# Reading an antibody interface on ribonuclease VapC

The surface this antibody Fv covers on bacterial ribonuclease VapC spans helices, strands and loops, mixing hydrophobic side chains with polar and charged ones. Every structure and outcome here is a computed prediction, untested by experiment.

Target sequence: MKYLLDTCTVSDFVKGQPGVMARIKALSPRQIVVSALTRMEIDYGLALNSERARKLTPVLDAFFSVVSTVPFDEADARATAAIRAALKSKGQPIGAYDAVIAGTAVARGLIVVTSNVGEFHRVSGLQVENWR

Starting design: VH: QVQLKESGPGLVAPSQSLSITCTVSGFSLTDYGVHWVRQPPGKGLEWLGVIFAHGVTNYNSALMSRLSINRDNSKSQVFLKLNSLQTDDTAIYYCARGLPNRPYILAYWGQGTLVTVSA VL: DIQMTQSPASLSASVGETVTITCRASENVDGNLAWYQHKQGKSPQLLVYNADNLAEGVPSRFSGSGSGTQFSLKINSLQPEDFGSYYCQHTFSNPVTFGGGTKLEIK

This is the structural model for those sequences.
Amino acid sequence: MKYLLDTCTVSDFVKGQPGVMARIKALSPRQIVVSALTRMEIDYGLALNSERARKLTPVLDAFFSVVSTVPFDEADARATAAIRAALKSKGQPIGAYDAVIAGTAVARGLIVVTSNVGEFHRVSGLQVENWR
Amino acid sequence: QVQLKESGPGLVAPSQSLSITCTVSGFSLTDYGVHWVRQPPGKGLEWLGVIFAHGVTNYNSALMSRLSINRDNSKSQVFLKLNSLQTDDTAIYYCARGLPNRPYILAYWGQGTLVTVSA
Amino acid sequence: DIQMTQSPASLSASVGETVTITCRASENVDGNLAWYQHKQGKSPQLLVYNADNLAEGVPSRFSGSGSGTQFSLKINSLQPEDFGSYYCQHTFSNPVTFGGGTKLEIK
């Protein structure tokens, strides 16, 4: 089982947040993954700001050279749909991107690492940590 | 009061299929997932899989080609099916419920049901 | 798959003694480890989760420790009800796996 870092946690790492840095350094890179959605969000942020892209690309390239990106495939999609339907039926919907991350983590038995734990705690079968 | 109880066939022939029912009370299957664990005679515990509250299933990869977990929420029942039985599938089969935020930590267990696979 | 190796496989001890059971993971599982007690004729019971958190209702004479690949369950001042089998379990990856068990017998 591996840790699935969300965009906020990757951003915290790039900014040198002490808790996130300590946890990442204590783990093997093989125990850390990101979703394709997180890669999309990071790439989008860099596409919006060329000066920030120039500063951060070396750090992000080094990070992604050792941390795997998990694809979003059929099993992840089925889990995401099930989670969204269950939460909607209970009147407790979560954001679409959070649902994708939760579905990927549940389908693959991953632990979600995020600083925004509130919505993820609504998802049955999901382990959530905050490394800050 | 959370309770889980397994009901199985007792004796099954090789190459046939095993079906076991876990009947739960004190919680709703739409709120909590249910796990299956077995213990072969003289051996340790083996996790088989889970069906979560939202219906997503995860299986032990060693068994996933032969294993399925289904449920009927209205009857508070979870079903284990294991196909193509061999004698080494003989075990006590348990169902168990996890904690809400630690779903693989098994806080509540059934009493177990012995299934013997023999000619 | 992560393999869990428990030692010893069996242990004899007297009431009032202190015993330690160990569990080794084949890979780093961080703190993702649970301990269960399984008495003959009864269902397993959760004792410890996340390596060192005592489950609700479990006597304080039980304690867990360790991280990474090395873990221990300690039972201080054994009581008659503590005899039975003990299993560790990692919760780090699919499949979650159990150790082979330790049978604790009365001397």

Numbering is sequential along each chain, and binder residues are marked VH or VL. Each round makes one replacement in the incumbent, the best design so far, and is judged against it.

## Round 1: VH N101L

Problem: VH N101, in CDR-H3, grazes target H121, L126 and Q127. How would N101L change the predicted interaction?

Solution: It would greatly weaken it in the model, and asparagine stays. No reliable pose emerges, so contacts cannot explain the loss. Leucine may miss a hydrogen bond that the amide can make.

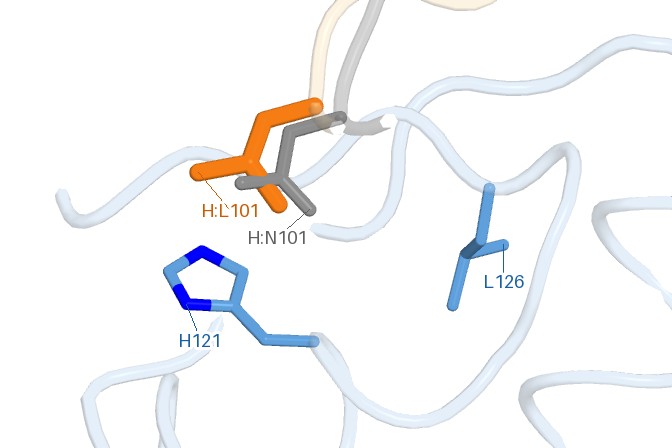
VH N101L beside target H121 and L126, with the old side chain gray, the new one orange and target residues blue. These views use one predicted model apiece and draw its polar contacts as dashes; the text goes by what most predictions agree on, which may be fewer bonds.

## Round 2: VL N28G

Problem: VL N28, in CDR-L1, hydrogen-bonds through its backbone to target Q31. Does the N28G variant lose predicted affinity?

Solution: No, predicted affinity is roughly preserved, though the incumbent stays. Glycine makes the same backbone bond, which probably explains why the side chain is dispensable.

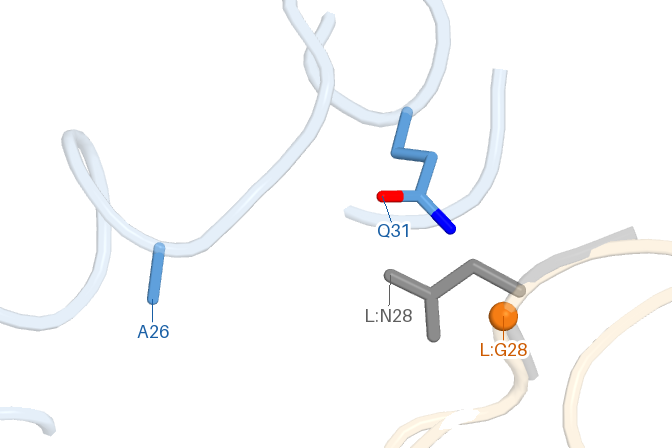
VL N28G beside target A26 and Q31.

## Round 3: VL F92V

Problem: VL F92, in CDR-L3, rests against target Y3. Does F92V weaken or strengthen modelled binding?

Solution: It weakens modelled binding and is set aside. Valine only brushes target I111 and Q127, while VL N28 gains a backbone hydrogen bond to target K2. That bond apparently cannot repay the lost aromatic packing.

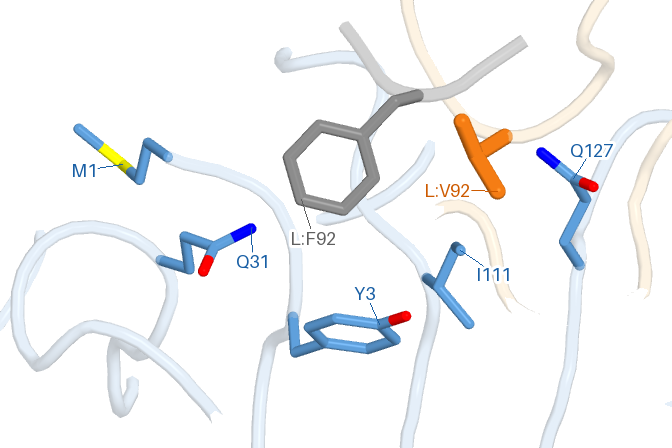
VL F92V among target M1, Y3, Q31, I111 and Q127.

## Round 4: VH H54D

Problem: VH H54, in CDR-H2, lies against target A82, I83 and S124 and hydrogen-bonds to that serine's backbone. Is it true that H54D would leave predicted binding unaffected?

Solution: No, predicted binding would drop sharply, so histidine remains. The variant cannot be placed with confidence. Aspartate may be too short to replace the ring's packing, and its charge would sit near nonpolar side chains.

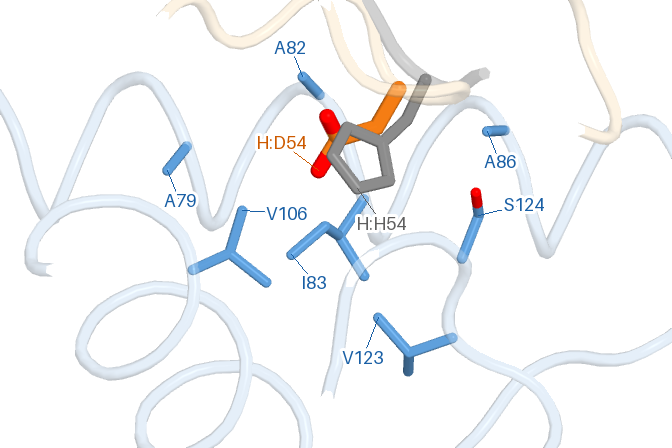
VH H54D laid onto the incumbent's pose, near target A82, I83 and S124.

## Round 5: VH F52W

Problem: VH F52, in CDR-H2, sits against target V106 and G125. How would F52W change the computed interaction?

Solution: It is predicted to strengthen it, and the variant becomes the incumbent. Tryptophan packs against target G125, though not V106, and neighboring VH A53 gains a backbone hydrogen bond to target S124. Glycine leaves the target's backbone exposed, and a broader ring may settle better on that flat surface.

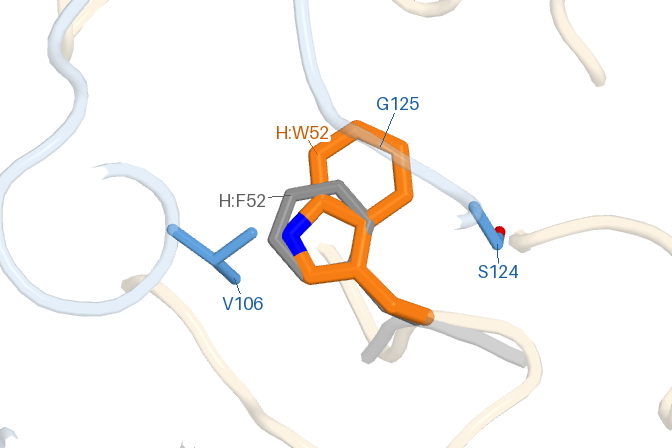
VH F52W beside target V106, S124 and G125.

## Round 6: VH A53G

Problem: VH A53, in CDR-H2, now holds target S124 by a backbone hydrogen bond. Does the A53G variant lose predicted affinity?

Solution: No, it gains predicted affinity and is carried forward. The bond persists, VH W52 adds packing against target S124, and VL E27 forms a salt bridge with target R30. Shedding the methyl group plausibly lets the loop bend and fit more closely.

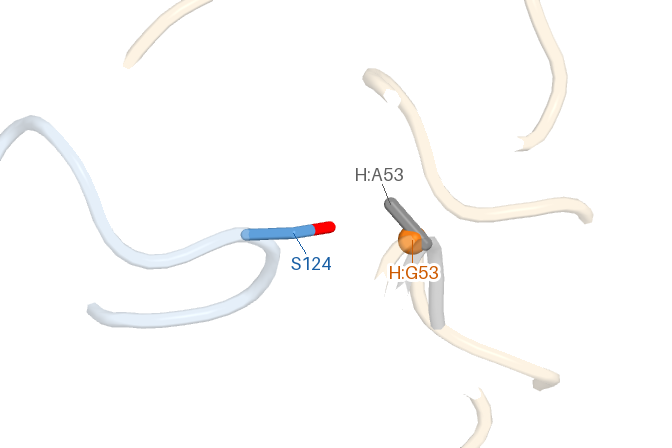
VH A53G beside target S124.

## Round 7: VH H54E

Problem: VH H54 still touches target A82, I83 and S124 and bonds to the serine's backbone. Does H54E weaken or strengthen modelled binding?

Solution: It strengthens modelled binding, and glutamate joins the incumbent. It packs along target I83, A86, V123 and S124, hydrogen-bonding to both the backbone and the side chain of that serine. VH W52 picks up target V106 and VH P103 picks up target L126, while the bridge from VL E27 to target R30 disappears.

Aspartate carries the same charge and fares badly, albeit in an earlier incumbent. The likely difference is reach: glutamate's extra methylene offers packing surface and brings the carboxylate to its partner.

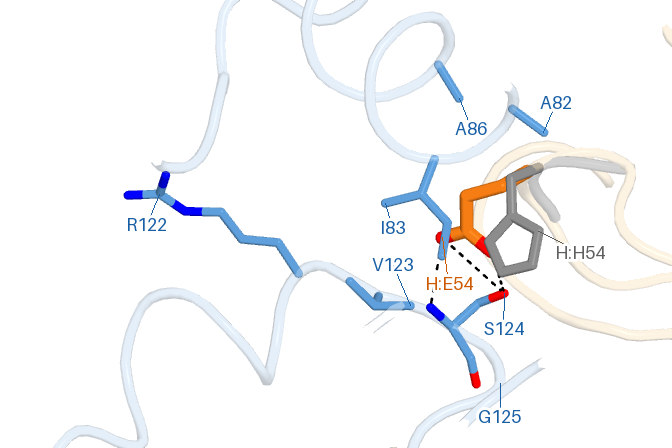
VH H54E among target A82, I83, A86, V123 and S124.

## Round 8: VH G33R

Problem: VH G33, in CDR-H1, makes only glancing contact with target S124. Would G33R leave predicted binding unaffected?

Solution: No, predicted binding would fall steeply, and glycine stays. There is no trustworthy pose to inspect, but arginine may simply be too large for the space beside this target loop.

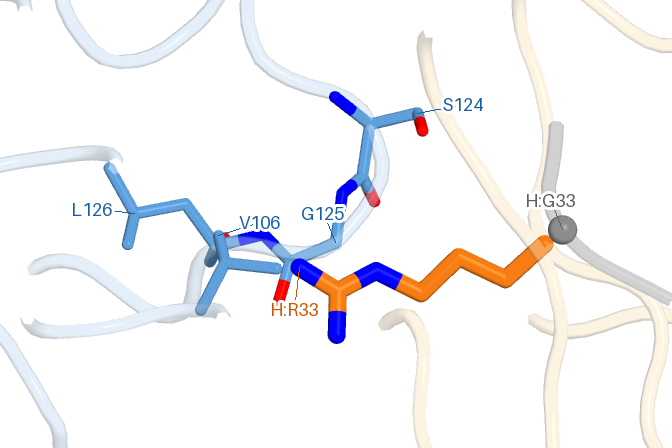
VH G33R laid onto the incumbent's pose, near target V106, S124, G125 and L126.

## Round 9: VH P103S

Problem: VH P103, in CDR-H3, lies across target G125, L126 and Q127. How would P103S change the modelled interaction?

Solution: It is expected to weaken it severely, so proline is kept. The model settles on no convincing arrangement. Proline offers a nonpolar ring and a restrained backbone, and small, polar serine probably sacrifices both advantages.

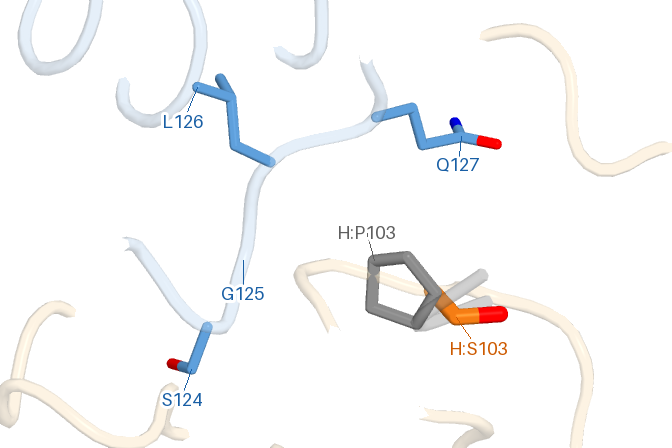
VH P103S laid onto the incumbent's pose, near target S124, G125, L126 and Q127.

## Round 10: VH D31P

Problem: VH D31, in CDR-H1, forms a salt bridge with target K90. Does the D31P variant lose predicted affinity?

Solution: Yes, much predicted affinity is lost, and the incumbent stands. Proline merely skims target S124, and the salt bridge is gone. So are the backbone hydrogen bond from VH T30 to target K90 and the packing of VH E54 and VH N101 against target S124 and H121, respectively. This spread suggests that proline distorts the loop as well as removing its charge.

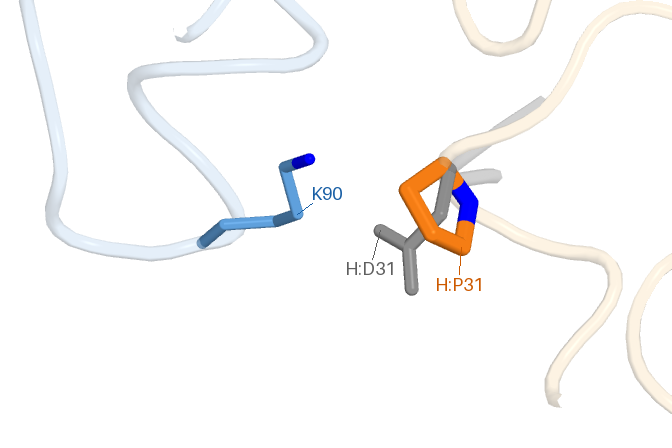
VH D31P beside target K90.

## Round 11: VL S93Y

Problem: VL S93, in CDR-L3, leans on target K2. Does S93Y weaken or strengthen computed binding?

Solution: It weakens computed binding, so serine remains. Tyrosine packs against the same lysine, and the contacts do not explain the decline.

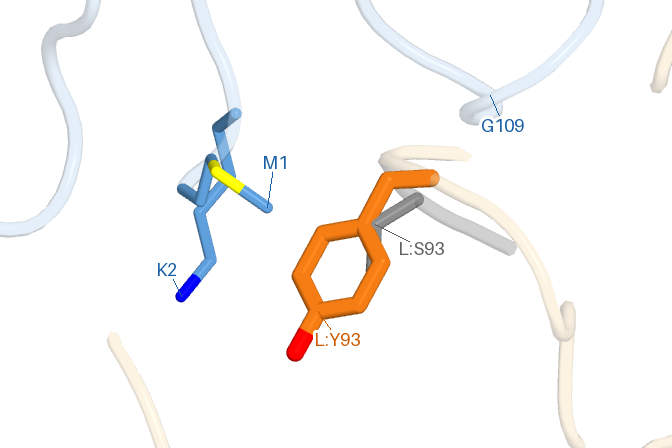
VL S93Y beside target M1, K2 and G109.

## Round 12: VH E54S

Problem: VH E54 packs along target I83, A86, V123 and S124 and hydrogen-bonds to the last of these. Is it true that E54S would leave predicted binding unaffected?

Solution: No, predicted binding would plunge, and glutamate stays. No dependable pose is found. Serine can form hydrogen bonds, but like aspartate it is probably too short for a gap that histidine and glutamate can span.

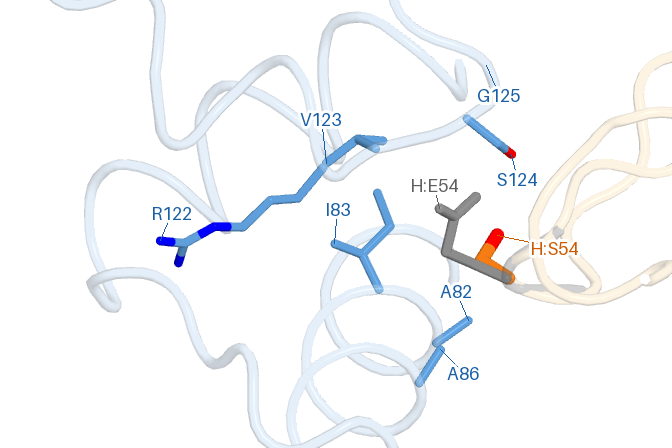
VH E54S laid onto the incumbent's pose, near target I83, A86, V123 and S124.

## Round 13: VL F92V

Problem: In the present incumbent, VL F92 contacts target K2, Y3 and I111. How would F92V change the predicted interaction now?

Solution: By prediction it likely wouldn't change it, and the incumbent keeps phenylalanine. Valine packs against target M1 and bonds through its backbone to target Q127. VH R102 also hydrogen-bonds to that glutamine, while VL E27 bonds to the backbone of target M1 and VL D30 packs against that methionine.

In exchange, VH W52 loses target V106, VH P103 loses target L126, and VL N28 loses its backbone bond to target Q31. Gains and losses seem to cancel. Compare round 3: the same replacement can fare differently in a different background.

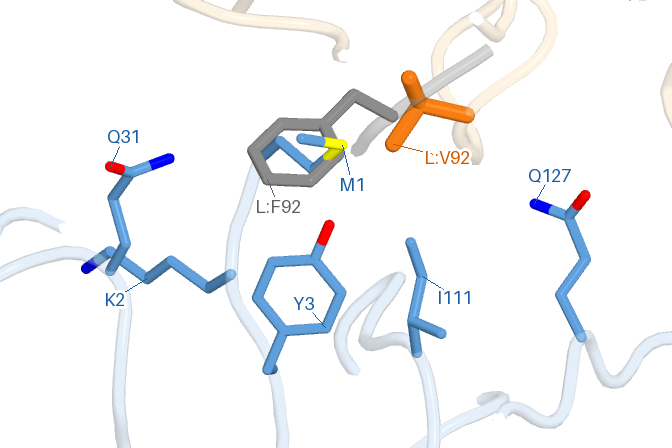
VL F92V among target M1, K2, Y3, Q31, I111 and Q127.

## Round 14: VH G53N

Problem: VH G53, in CDR-H2, bonds through its backbone to target S124. Does the G53N variant lose modelled affinity?

Solution: Yes, modelled affinity falls a long way, and glycine is retained. Asparagine makes a side-chain hydrogen bond to target S124 in place of the backbone one. VH E54 loses its bond to that serine's side chain and its packing against target V123 and S124. With glycine also ahead of alanine, the likely lesson is that a side chain here hinders the loop's fit.

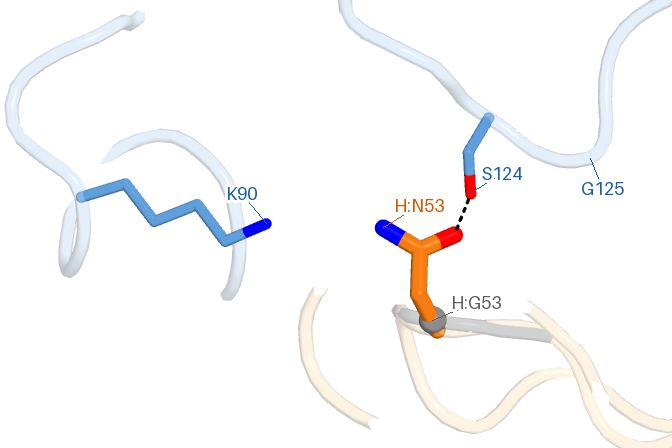
VH G53N beside target K90, S124 and G125.

## Round 15: VL F92E

Problem: The ring of VL F92 lies against target K2, Y3 and I111. Does F92E weaken or strengthen predicted binding?

Solution: It greatly weakens predicted binding and is not adopted. Glutamate keeps only the packing against target K2. VH W52 again loses target V106, VH P103 loses target L126, and VL N28 loses its backbone bond to target Q31, this time with nothing gained. A carboxylate probably suits the tyrosine and isoleucine poorly, even with a lysine nearby.

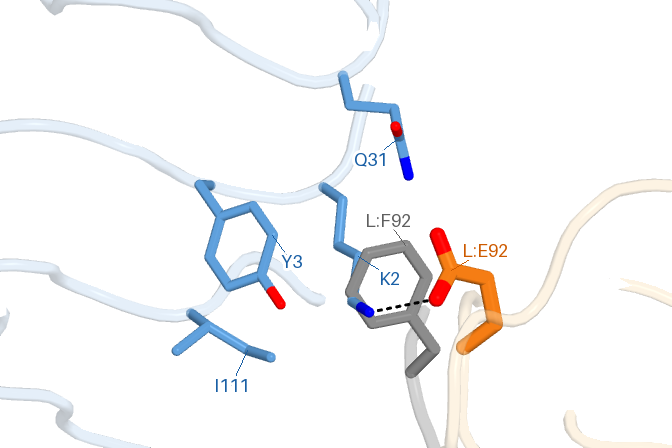
VL F92E among target K2, Y3, Q31 and I111.

## What this target wants

The best design carries VH F52W/A53G/H54E. It is predicted to bind far better than the start, with a confidently modelled interface.

Final design: VH: QVQLKESGPGLVAPSQSLSITCTVSGFSLTDYGVHWVRQPPGKGLEWLGVIWGEGVTNYNSALMSRLSINRDNSKSQVFLKLNSLQTDDTAIYYCARGLPNRPYILAYWGQGTLVTVSA VL: DIQMTQSPASLSASVGETVTITCRASENVDGNLAWYQHKQGKSPQLLVYNADNLAEGVPSRFSGSGSGTQFSLKINSLQPEDFGSYYCQHTFSNPVTFGGGTKLEIK

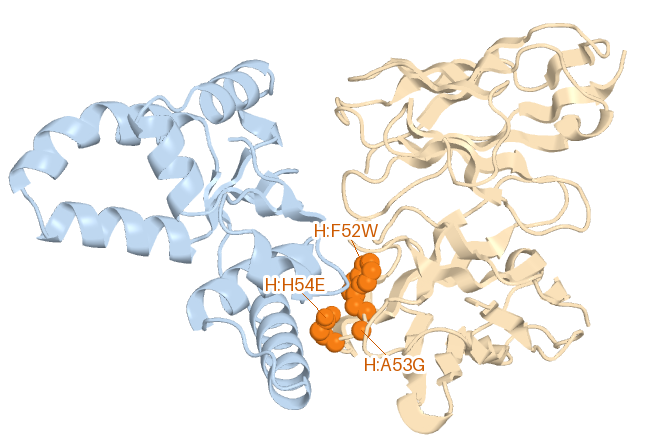
The whole final complex, with the target pale blue, the binder pale orange and the side chains that differ from the start as orange spheres.

The predictions favor a close fit around the target stretch from V123 to Q127. In CDR-H2, that means a broad aromatic ring at VH 52, glycine at VH 53, and at VH 54 a side chain long enough to pack against target I83 while hydrogen-bonding to target S124, with glutamate the best of those tried. They also favor keeping VH D31 paired with target K90, VH P103 against target G125 to Q127, and polar VH N101 beside target H121.

On the light chain, the predictions favor a hydrophobic residue at VL 92, where phenylalanine serves in both backgrounds tried and valine in only one. The side chain of VL N28 appears dispensable, at least in the starting design. The choices they count against are short side chains at VH 54, added bulk at VH 33, VH 53 or VL 93, proline at VH 31, leucine at VH 101, serine at VH 103, and a negative charge at VL 92.